# Side chain choices in a minibinder against a phage head morphogenesis domain

The starting design is an 88-residue minibinder that lays its first helix across the target, with support from its second. The target is a phage head morphogenesis domain-containing protein from Desulfarculaceae.

Target sequence: MVWPFSKARKKNDSPEATHRTMAEFIVEAEQEIDRQIREDPDWYKNLPYQGGLSPEEARGFEIEKRAMWKRVIYDAGRSELAGLKWVTRQDKLTCQDCRAYHGRVFAPDELRKLALVPIHLGCRCELRPVR

Starting binder: NEVKEKIENQIDFFLRYLQYKGMRVYFFIKDKLEELGDYISENGGGEDVLEVILEVIFDIIEEILEFIVEVIEFFLRFLKRIYRLLSQ

Structure prediction before any mutation:
């Protein structure tokens, strides 16, 4: 699999260009997911994909998904991409807010405000790079 | 029809979770190699450089082995879920 941001520009390492790691994104995602779980005691019951998964497996999946979104947004902000396209699955399980985003292209900063905090548990949407 | 939908959901979940696991490991390795490259550039020629290189290599090997085990276990659980759905 070729990572679509591998051709990111050779942006200088300005003071804000501190290297961010996937391990760091995992830690941040874990903290955020555990906070969301504490705030929603029915989180596991309401997952659209819960069938056959333990709560621990579902938690792990949500953490890895959140961390990947963080990495995609970070890499896009350091690239020459036009933005990130929000792609839903367009089925009966897609929440109404996510449906409104389908097909829209966002700047990474816009997504940080929306995706990193308001992404509900169980979201099945993807971010697709756009040149 | 209901069973088919449940199986399709499990297949989709399995493939997506594998993708996220694989990308997590890929970036862990990439980040480690970038950190090593920075270290060598800043400290090249030191006696401790070889020790740091070996430590990074072992960290990467360990991560890969953990990933392989995790994938095997996850695949077996996936097969068990599919079998249970087909047995209903």
């Amino acid at each position: 699999m070729v990572w679509p941001f591998s051709k990111a520009r050779k942006k200088n390492d300005s003071p804000e260009a501190t290297h961010r790691t996937m391990a760091e994104f995992i830690v941040e995602a874990e903290q955020e997911i555990d906070r969301q779980i504490r705030e929603d005691p029915d989180w596991y019951k309401n997952l659209p994909y819960q069938g056959g998964l333990s709560p621990e497996e579902a938690r792990g999946f949500e953490i890895e998904k959140r961390a990947m979104w963080k990495r995609v947004i970070y890499d896009a902000g350091r690239s020459e991409l036009a933005g990130l396209k929000w792609v839903t699955r367009q089925d009966k399980l897609t929440c109404q807010d996510c449906r409104a985003y389908h097909g829209r292209v966002f700047a990474p900063d816009e997504l940080r405000k929306l995706a990193l905090v308001p992404i509900h548990l169980g979201c099945r949407c993807e971010l697709r790079p756009v040149r | 029809n209901e069973v088919k939908e449940k199986i399709e959901n499990q297949i989709d979940f399995f493939l997506r979770y594998l993708q996220y696991k694989g990308m997590r490991v890929y970036f862990f390795i990439k980040d480690k190699l970038e950190e090593l490259g920075d270290y060598i550039s800043e400290n090249g020629g030191g006696e401790d450089v070889l020790e740091v290189i070996l430590e990074v290599i072992f960290d990467i090997i360990e991560e890969i082995l953990e990933f392989i085990v995790e994938v095997i276990e996850f695949f077996l659980r996936f097969l068990k879920r599919i079998y249970r759905l087909l047995s209903q």

On helix 1, binder F13, Y17, Y20, M23 and F27 cover a largely hydrophobic strip including target L53, F61, M68 and M22. Salt bridges surround it, among them binder D12 to target R89, binder R24 to target E64 and binder D31 to target R71. From helix 2, binder R77 and R81 reach target E57.

All structures and outcomes here come from comparing computer predictions, not from measurements. Each design modifies the best one so far, the incumbent. Residues belong to the binder unless labelled as the target's.

## D31W/R77K

D31 touches target T21, hydrogen bonds to the target M22 backbone and pairs with target R71, while R77 pairs with target E57. In summary, D31W/R77K is a large predicted setback. No reliable binding arrangement emerges. Bulky tryptophan probably cannot do the aspartate's polar job, though K77 may share the blame.

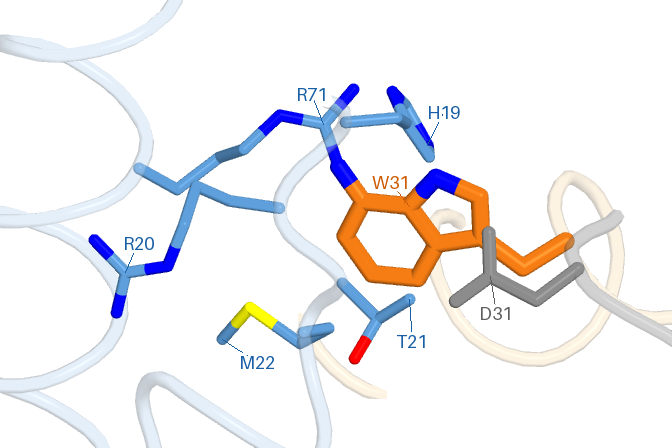
D31W, with the old side chain gray, the new one orange, and target H19, R20, T21, M22 and R71 blue. In every panel, a dashed line is a polar contact in that particular model; the discussion ignores those that don't recur across predictions.

## F13Y/D31T

F13 sits against target Y49, L53 and F61, and D31 links target R71 and the target M22 backbone. With F13Y/D31T, the binder likely ranks far below the incumbent. Its placement becomes uncertain. Losing the charge at 31 or burying a hydroxyl at 13 could each be responsible.

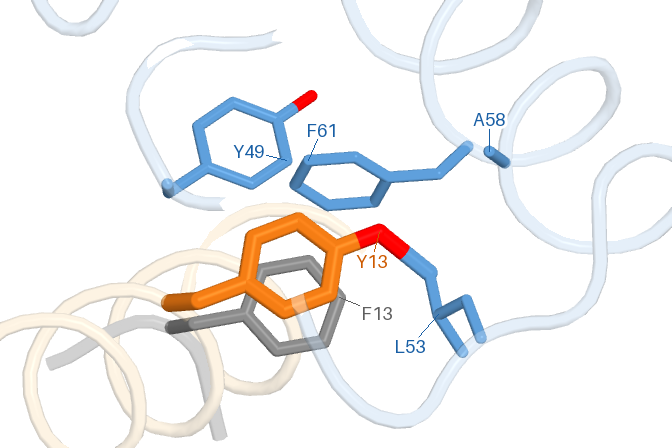
F13Y beside target Y49, L53, A58 and F61.

## R77Y

R77 forms a salt bridge from helix 2 to target E57. Predicted affinity for R77Y is compromised. The tyrosine rests on target G52 instead and the binder shifts, suggesting that the charge pair helps position helix 2.

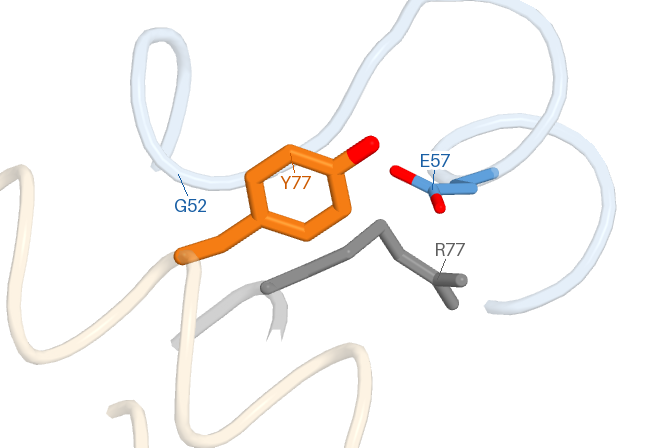
R77Y with target G52 and E57.

## E35K

E35, on helix 1, has no lasting target contact. E35K amounts to a neutral change in the prediction. Lysine finds no partner either, which may be why reversing the charge matters so little.

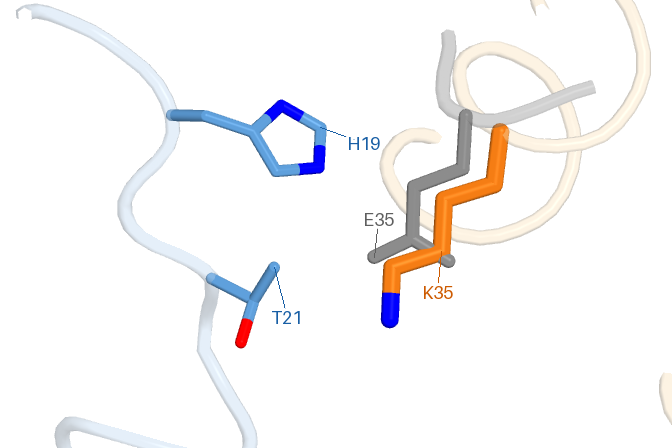
E35K with target H19 and T21.

## F28I

F28, on helix 1, only grazes target M22. With F28I, the binder likely ranks above the incumbent, and this design takes over. Isoleucine settles properly against target M22, so its compact, branched shape seems to fit better than the ring.

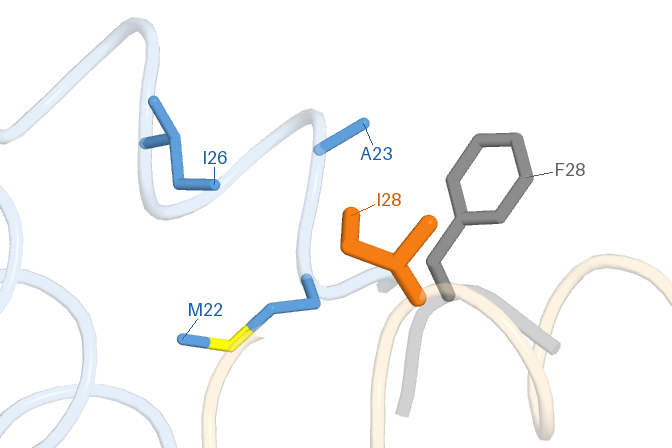
F28I beside target M22, A23 and I26.

## F13G/R81Q

In the new incumbent, F13 lies against target G51, L53 and F61, and R81 against target G52. Expected affinity for F13G/R81Q is severely compromised. Both new residues make only glancing contact, and Y17 loses target F61. Glycine probably empties a hydrophobic site and loosens the helix, although its effect is not separated from that of Q81.

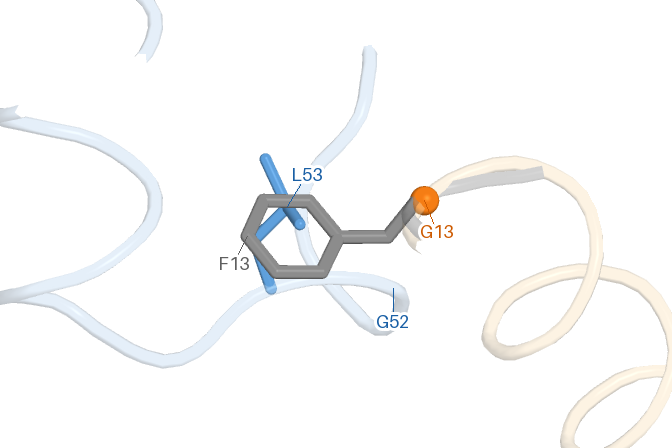
F13G near target G52 and L53, with the old binder laid onto the new pose.

## R24L/R81F

R24 touches target I26 and pairs with target E64, while R81 rests on target G52. The computed verdict on R24L/R81F is a neutral change, so the incumbent stays. The binder shifts, with L24 meeting target M22, I26 and E64, and F81 meeting target G51. Added hydrophobic contact may offset the lost salt bridge.

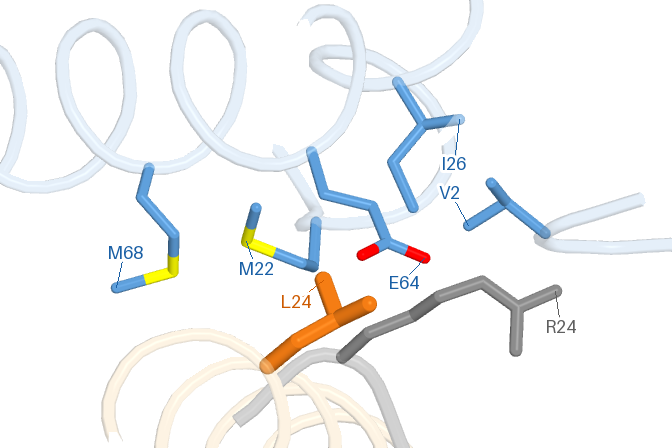
R24L with target V2, M22, I26, E64 and M68.

## D12P/Y17F

D12 pairs with target R89, and Y17 leans on target F61. With D12P/Y17F, the binder is predicted to rank below the incumbent. F17 keeps the aromatic contact, whereas P12 hardly reaches target R89. Proline is the likelier culprit, since it removes a salt bridge and tends to distort helices.

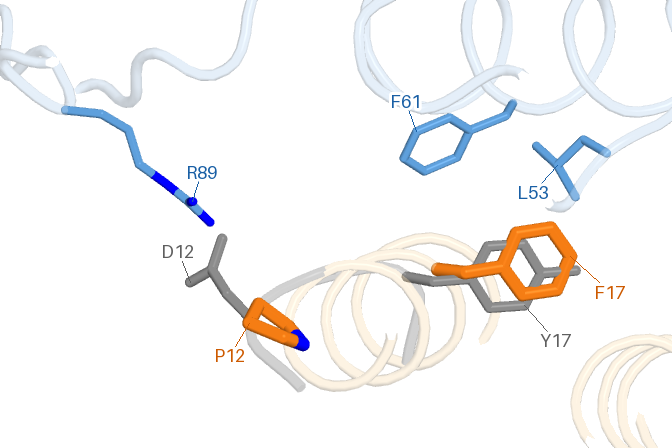
Y17F and D12P with target L53, F61 and R89.

## E35D

E35 now just brushes target T21. Modelled affinity for E35D is essentially unaltered. The shorter acid skims target H19 instead, consistent with a rim position that contributes little.

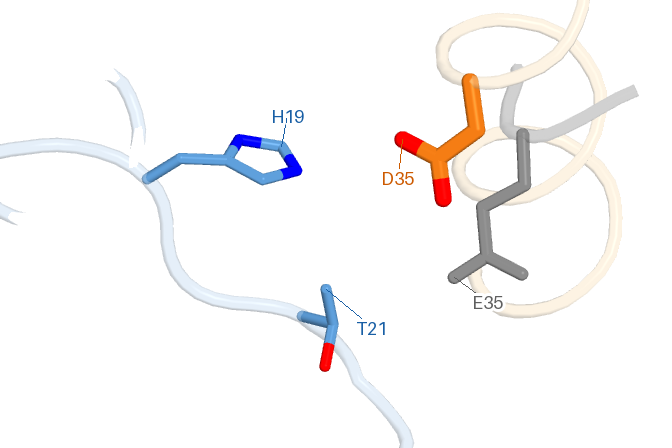
E35D with target H19 and T21.

## F27D/D31K

F27 nestles among target W3, M22, M68 and R71, one turn from the salt bridge between D31 and target R71. Overall, F27D/D31K is a major predicted setback. The binder cannot be placed with confidence. Both replacements look unfavorable: one puts charge into a mostly hydrophobic site, and the other points a lysine toward an arginine.

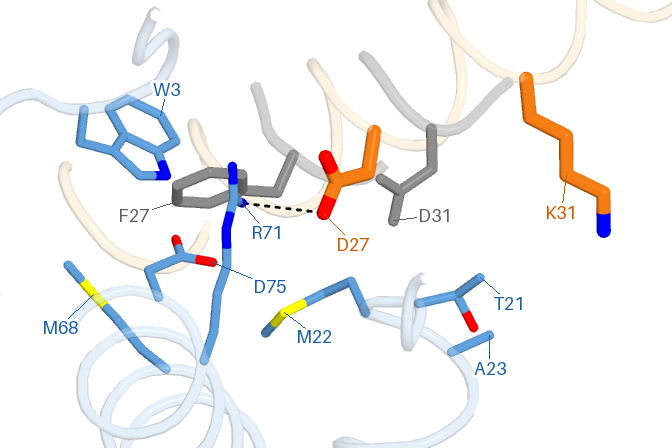
F27D and D31K with target residues including W3, M22, M68 and R71.

## R16D/R24I

R16 pairs with target E126 and hydrogen bonds to the target R124 backbone, but sits near the positive target R89. R24 contacts target I26 and E64. With R16D/R24I, the binder likely ranks above the incumbent, and both replacements are carried forward.

D16 forms a salt bridge with target R89, I24 fits against target M22, E64 and M68, and Y17 gains target L53. Turning repulsion into attraction and extending the hydrophobic face could both help, but neither is tested alone.

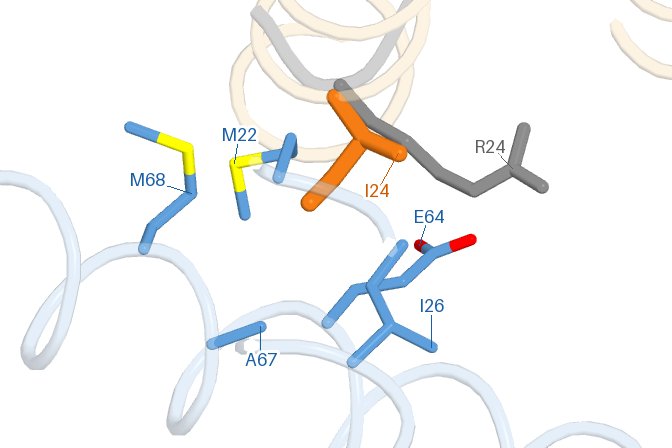
R24I among target M22, I26, E64, A67 and M68.

## N9Q/F13L

N9 has no stable partner, while F13 contacts target Y49, L53 and F61. Predicted affinity for N9Q/F13L is improved, making this the incumbent. L13 keeps those neighbors and adds target G52, while Q9 remains off the interface. Leucine may fit the target loop more closely, and glutamine may favor the helix, so the credit cannot be assigned.

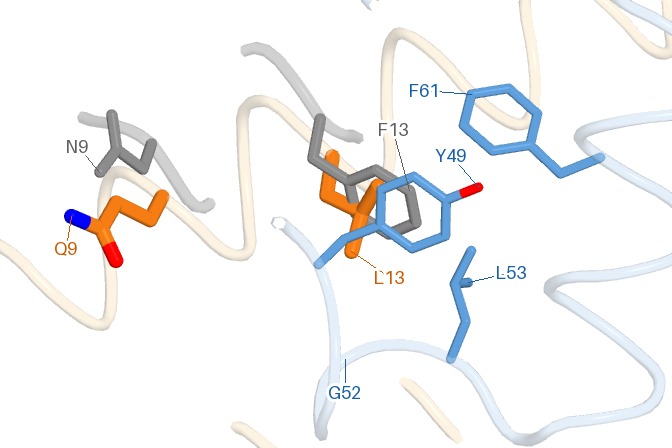
F13L and N9Q with target Y49, G52, L53 and F61.

## F27Y/K30Y

F27 lies against target M22, M68 and R71, and K30 holds a like charge near that arginine. F27Y/K30Y comes out as a neutral change in the prediction and is not kept. Despite a shift in pose, Y27 retains the same partners, and Y30 only brushes target R71. Keeping the ring at 27 appears sufficient, with no evident net gain from removing the charge at 30.

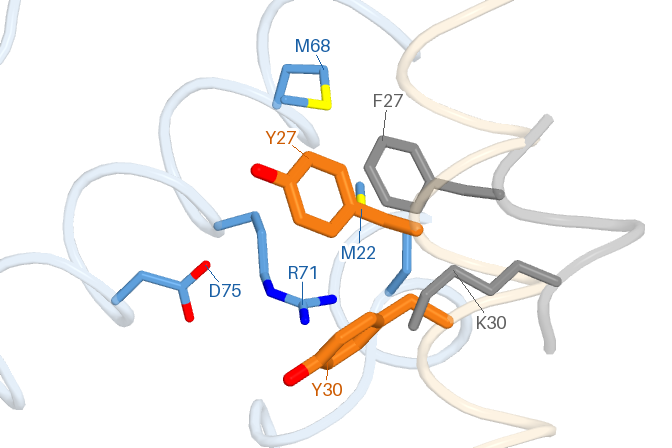
F27Y and K30Y with target M22, M68, R71 and D75.

## Y17R

Y17 covers target L53 and F61. With Y17R, the binder likely ranks alongside the incumbent, which stays. Arginine retains target F61, hydrogen bonds to the target E57 backbone and pairs with target E64. These gains may be cancelled by lost packing: positions 17 and 74 leave target L53, and I24 leaves target M22.

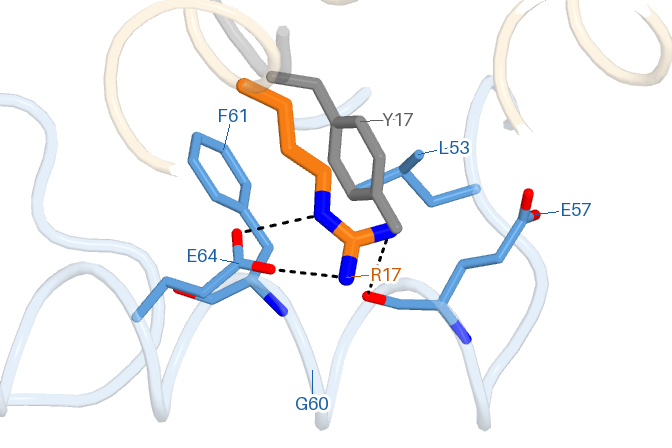
Y17R with target L53, E57, G60, F61 and E64.

## I28L/Y83F

I28 touches target M22 and I26, while Y83 on helix 2 makes no consistent contact. Expected affinity for I28L/Y83F is about unaltered, so neither is kept. L28 also reaches target A23, and F83 stays unengaged. Either aliphatic side chain seems adequate at 28.

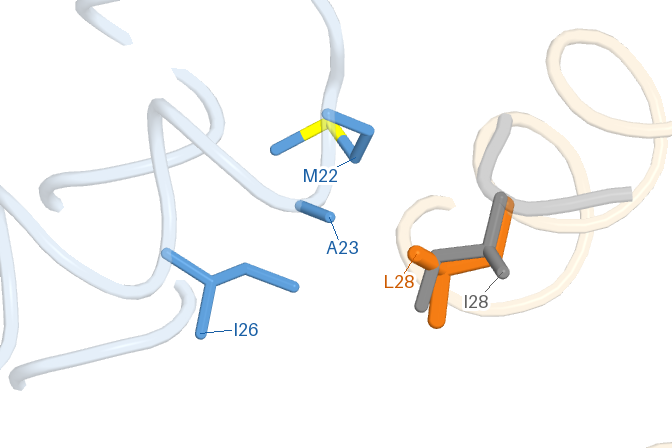
I28L beside target M22, A23 and I26.

## I28L/R84K

The same replacement of I28, beside target M22 and I26, now accompanies one at R84, which lacks a steady partner. In summary, I28L/R84K is predicted to be neutral. Leucine again adds target A23 and K84 stays free, supporting the idea that an extra contact need not improve the fit.

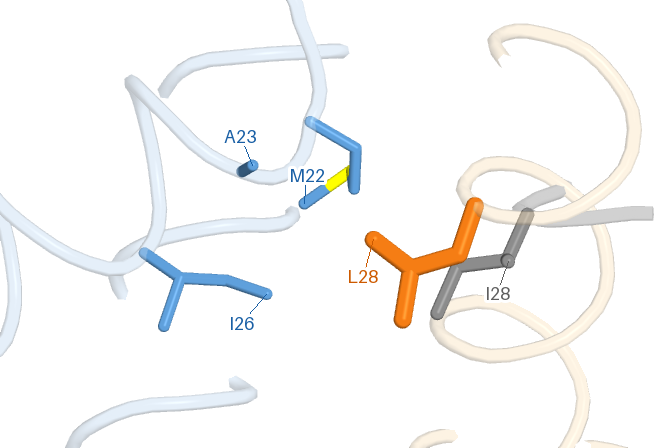
I28L with target M22, A23 and I26.

## E42D/R81K

E42 is off the interface, while R81 rests on target G52 and hydrogen bonds to its backbone. With E42D/R81K, the binder is expected to rank level with the incumbent. Lysine reproduces both interactions and D42 stays unengaged, so these conservative replacements apparently preserve the chemistry.

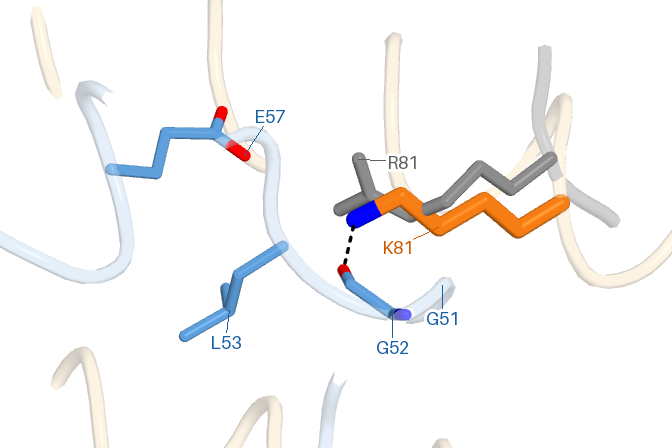
R81K with target G51, G52, L53 and E57.

## D31Y/E42I

D31 still engages target T21, M22 and R71, whereas E42 has no regular partner. Computed affinity for D31Y/E42I is heavily compromised. No dependable pose is found. Because position 42 lies outside the interface, losing the small acid at 31 is the more plausible cause.

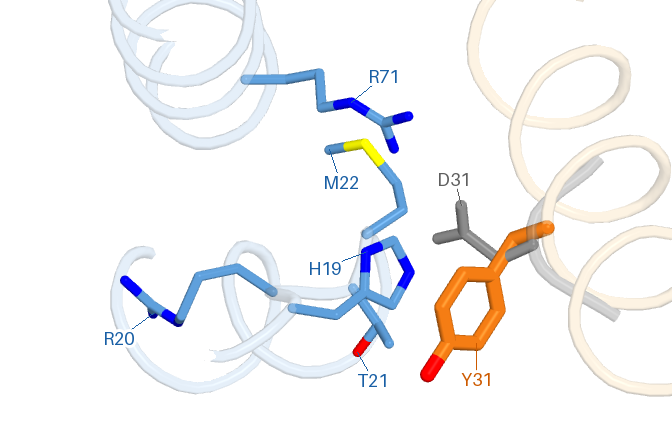
D31Y near target H19, R20, T21, M22 and R71, with the variant laid onto the earlier design's pose.

## E35A/V52K

E35 lightly touches target T21, and V52 on helix 2 has no sustained target contact. The predicted verdict on E35A/V52K is a neutral change. Neither new residue engages the target, which probably accounts for the tie. The pose shifts, for reasons these contacts do not explain.

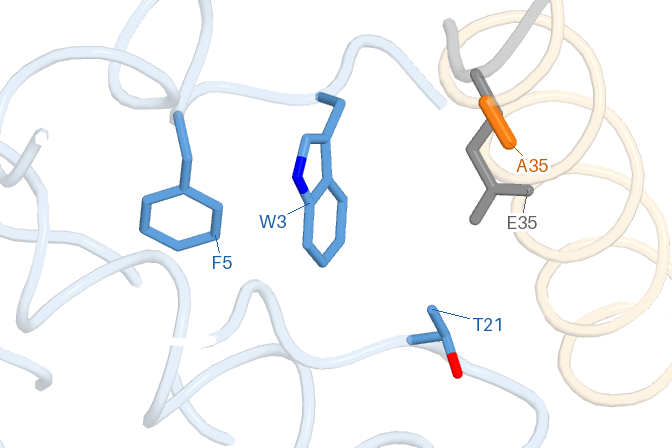
E35A with target W3, F5 and T21.

## The final design and what this target wants

The best design carries N9Q/F13L/R16D/R24I/F28I. It is predicted to bind far better than the start, with a confidently modelled interface.

Final binder: NEVKEKIEQQIDLFLDYLQYKGMIVYFIIKDKLEELGDYISENGGGEDVLEVILEVIFDIIEEILEFIVEVIEFFLRFLKRIYRLLSQ

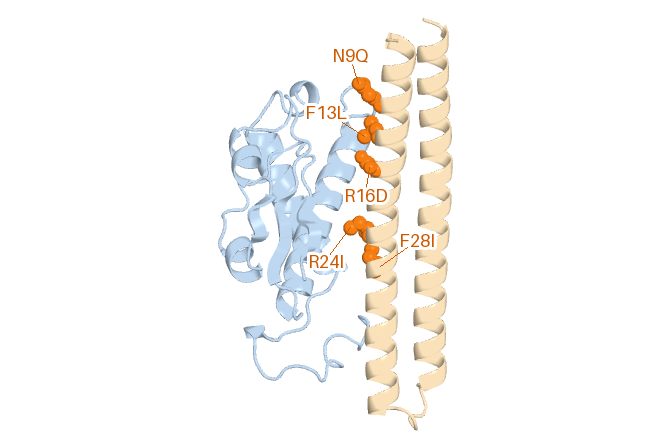
The final complex, with the target pale blue, the binder pale orange and side chains that differ from the start as orange spheres.

The predictions favor a continuous hydrophobic face on helix 1. L13 and Y17 cover target L53 and F61, Y20 and F27 lay rings against target M68, and I24 and I28 meet target M22 and I26. Branched aliphatic residues suit 13, 24 and 28, although only F28I shows a gain in isolation. Position 27 accepts tyrosine, and 17 can trade packing for arginine's polar contacts.

Around that face, they favor complementary charges: D16 for target R89, K21 for target E64, R77 for target E57 and especially D31 for target R71 and the target M22 backbone. Every design replacing D31 fares far worse, though each carries a second replacement. On helix 2, F74 lies against target L53, and either arginine or lysine at 81 can hydrogen bond to the target G52 backbone.

The predictions argue against losing the acid at 31 or putting tyrosine at 77. From paired replacements, they also caution against glycine at 13, proline at 12 and an acid at 27. Peripheral positions such as 35, 83 and 84 appear to offer little.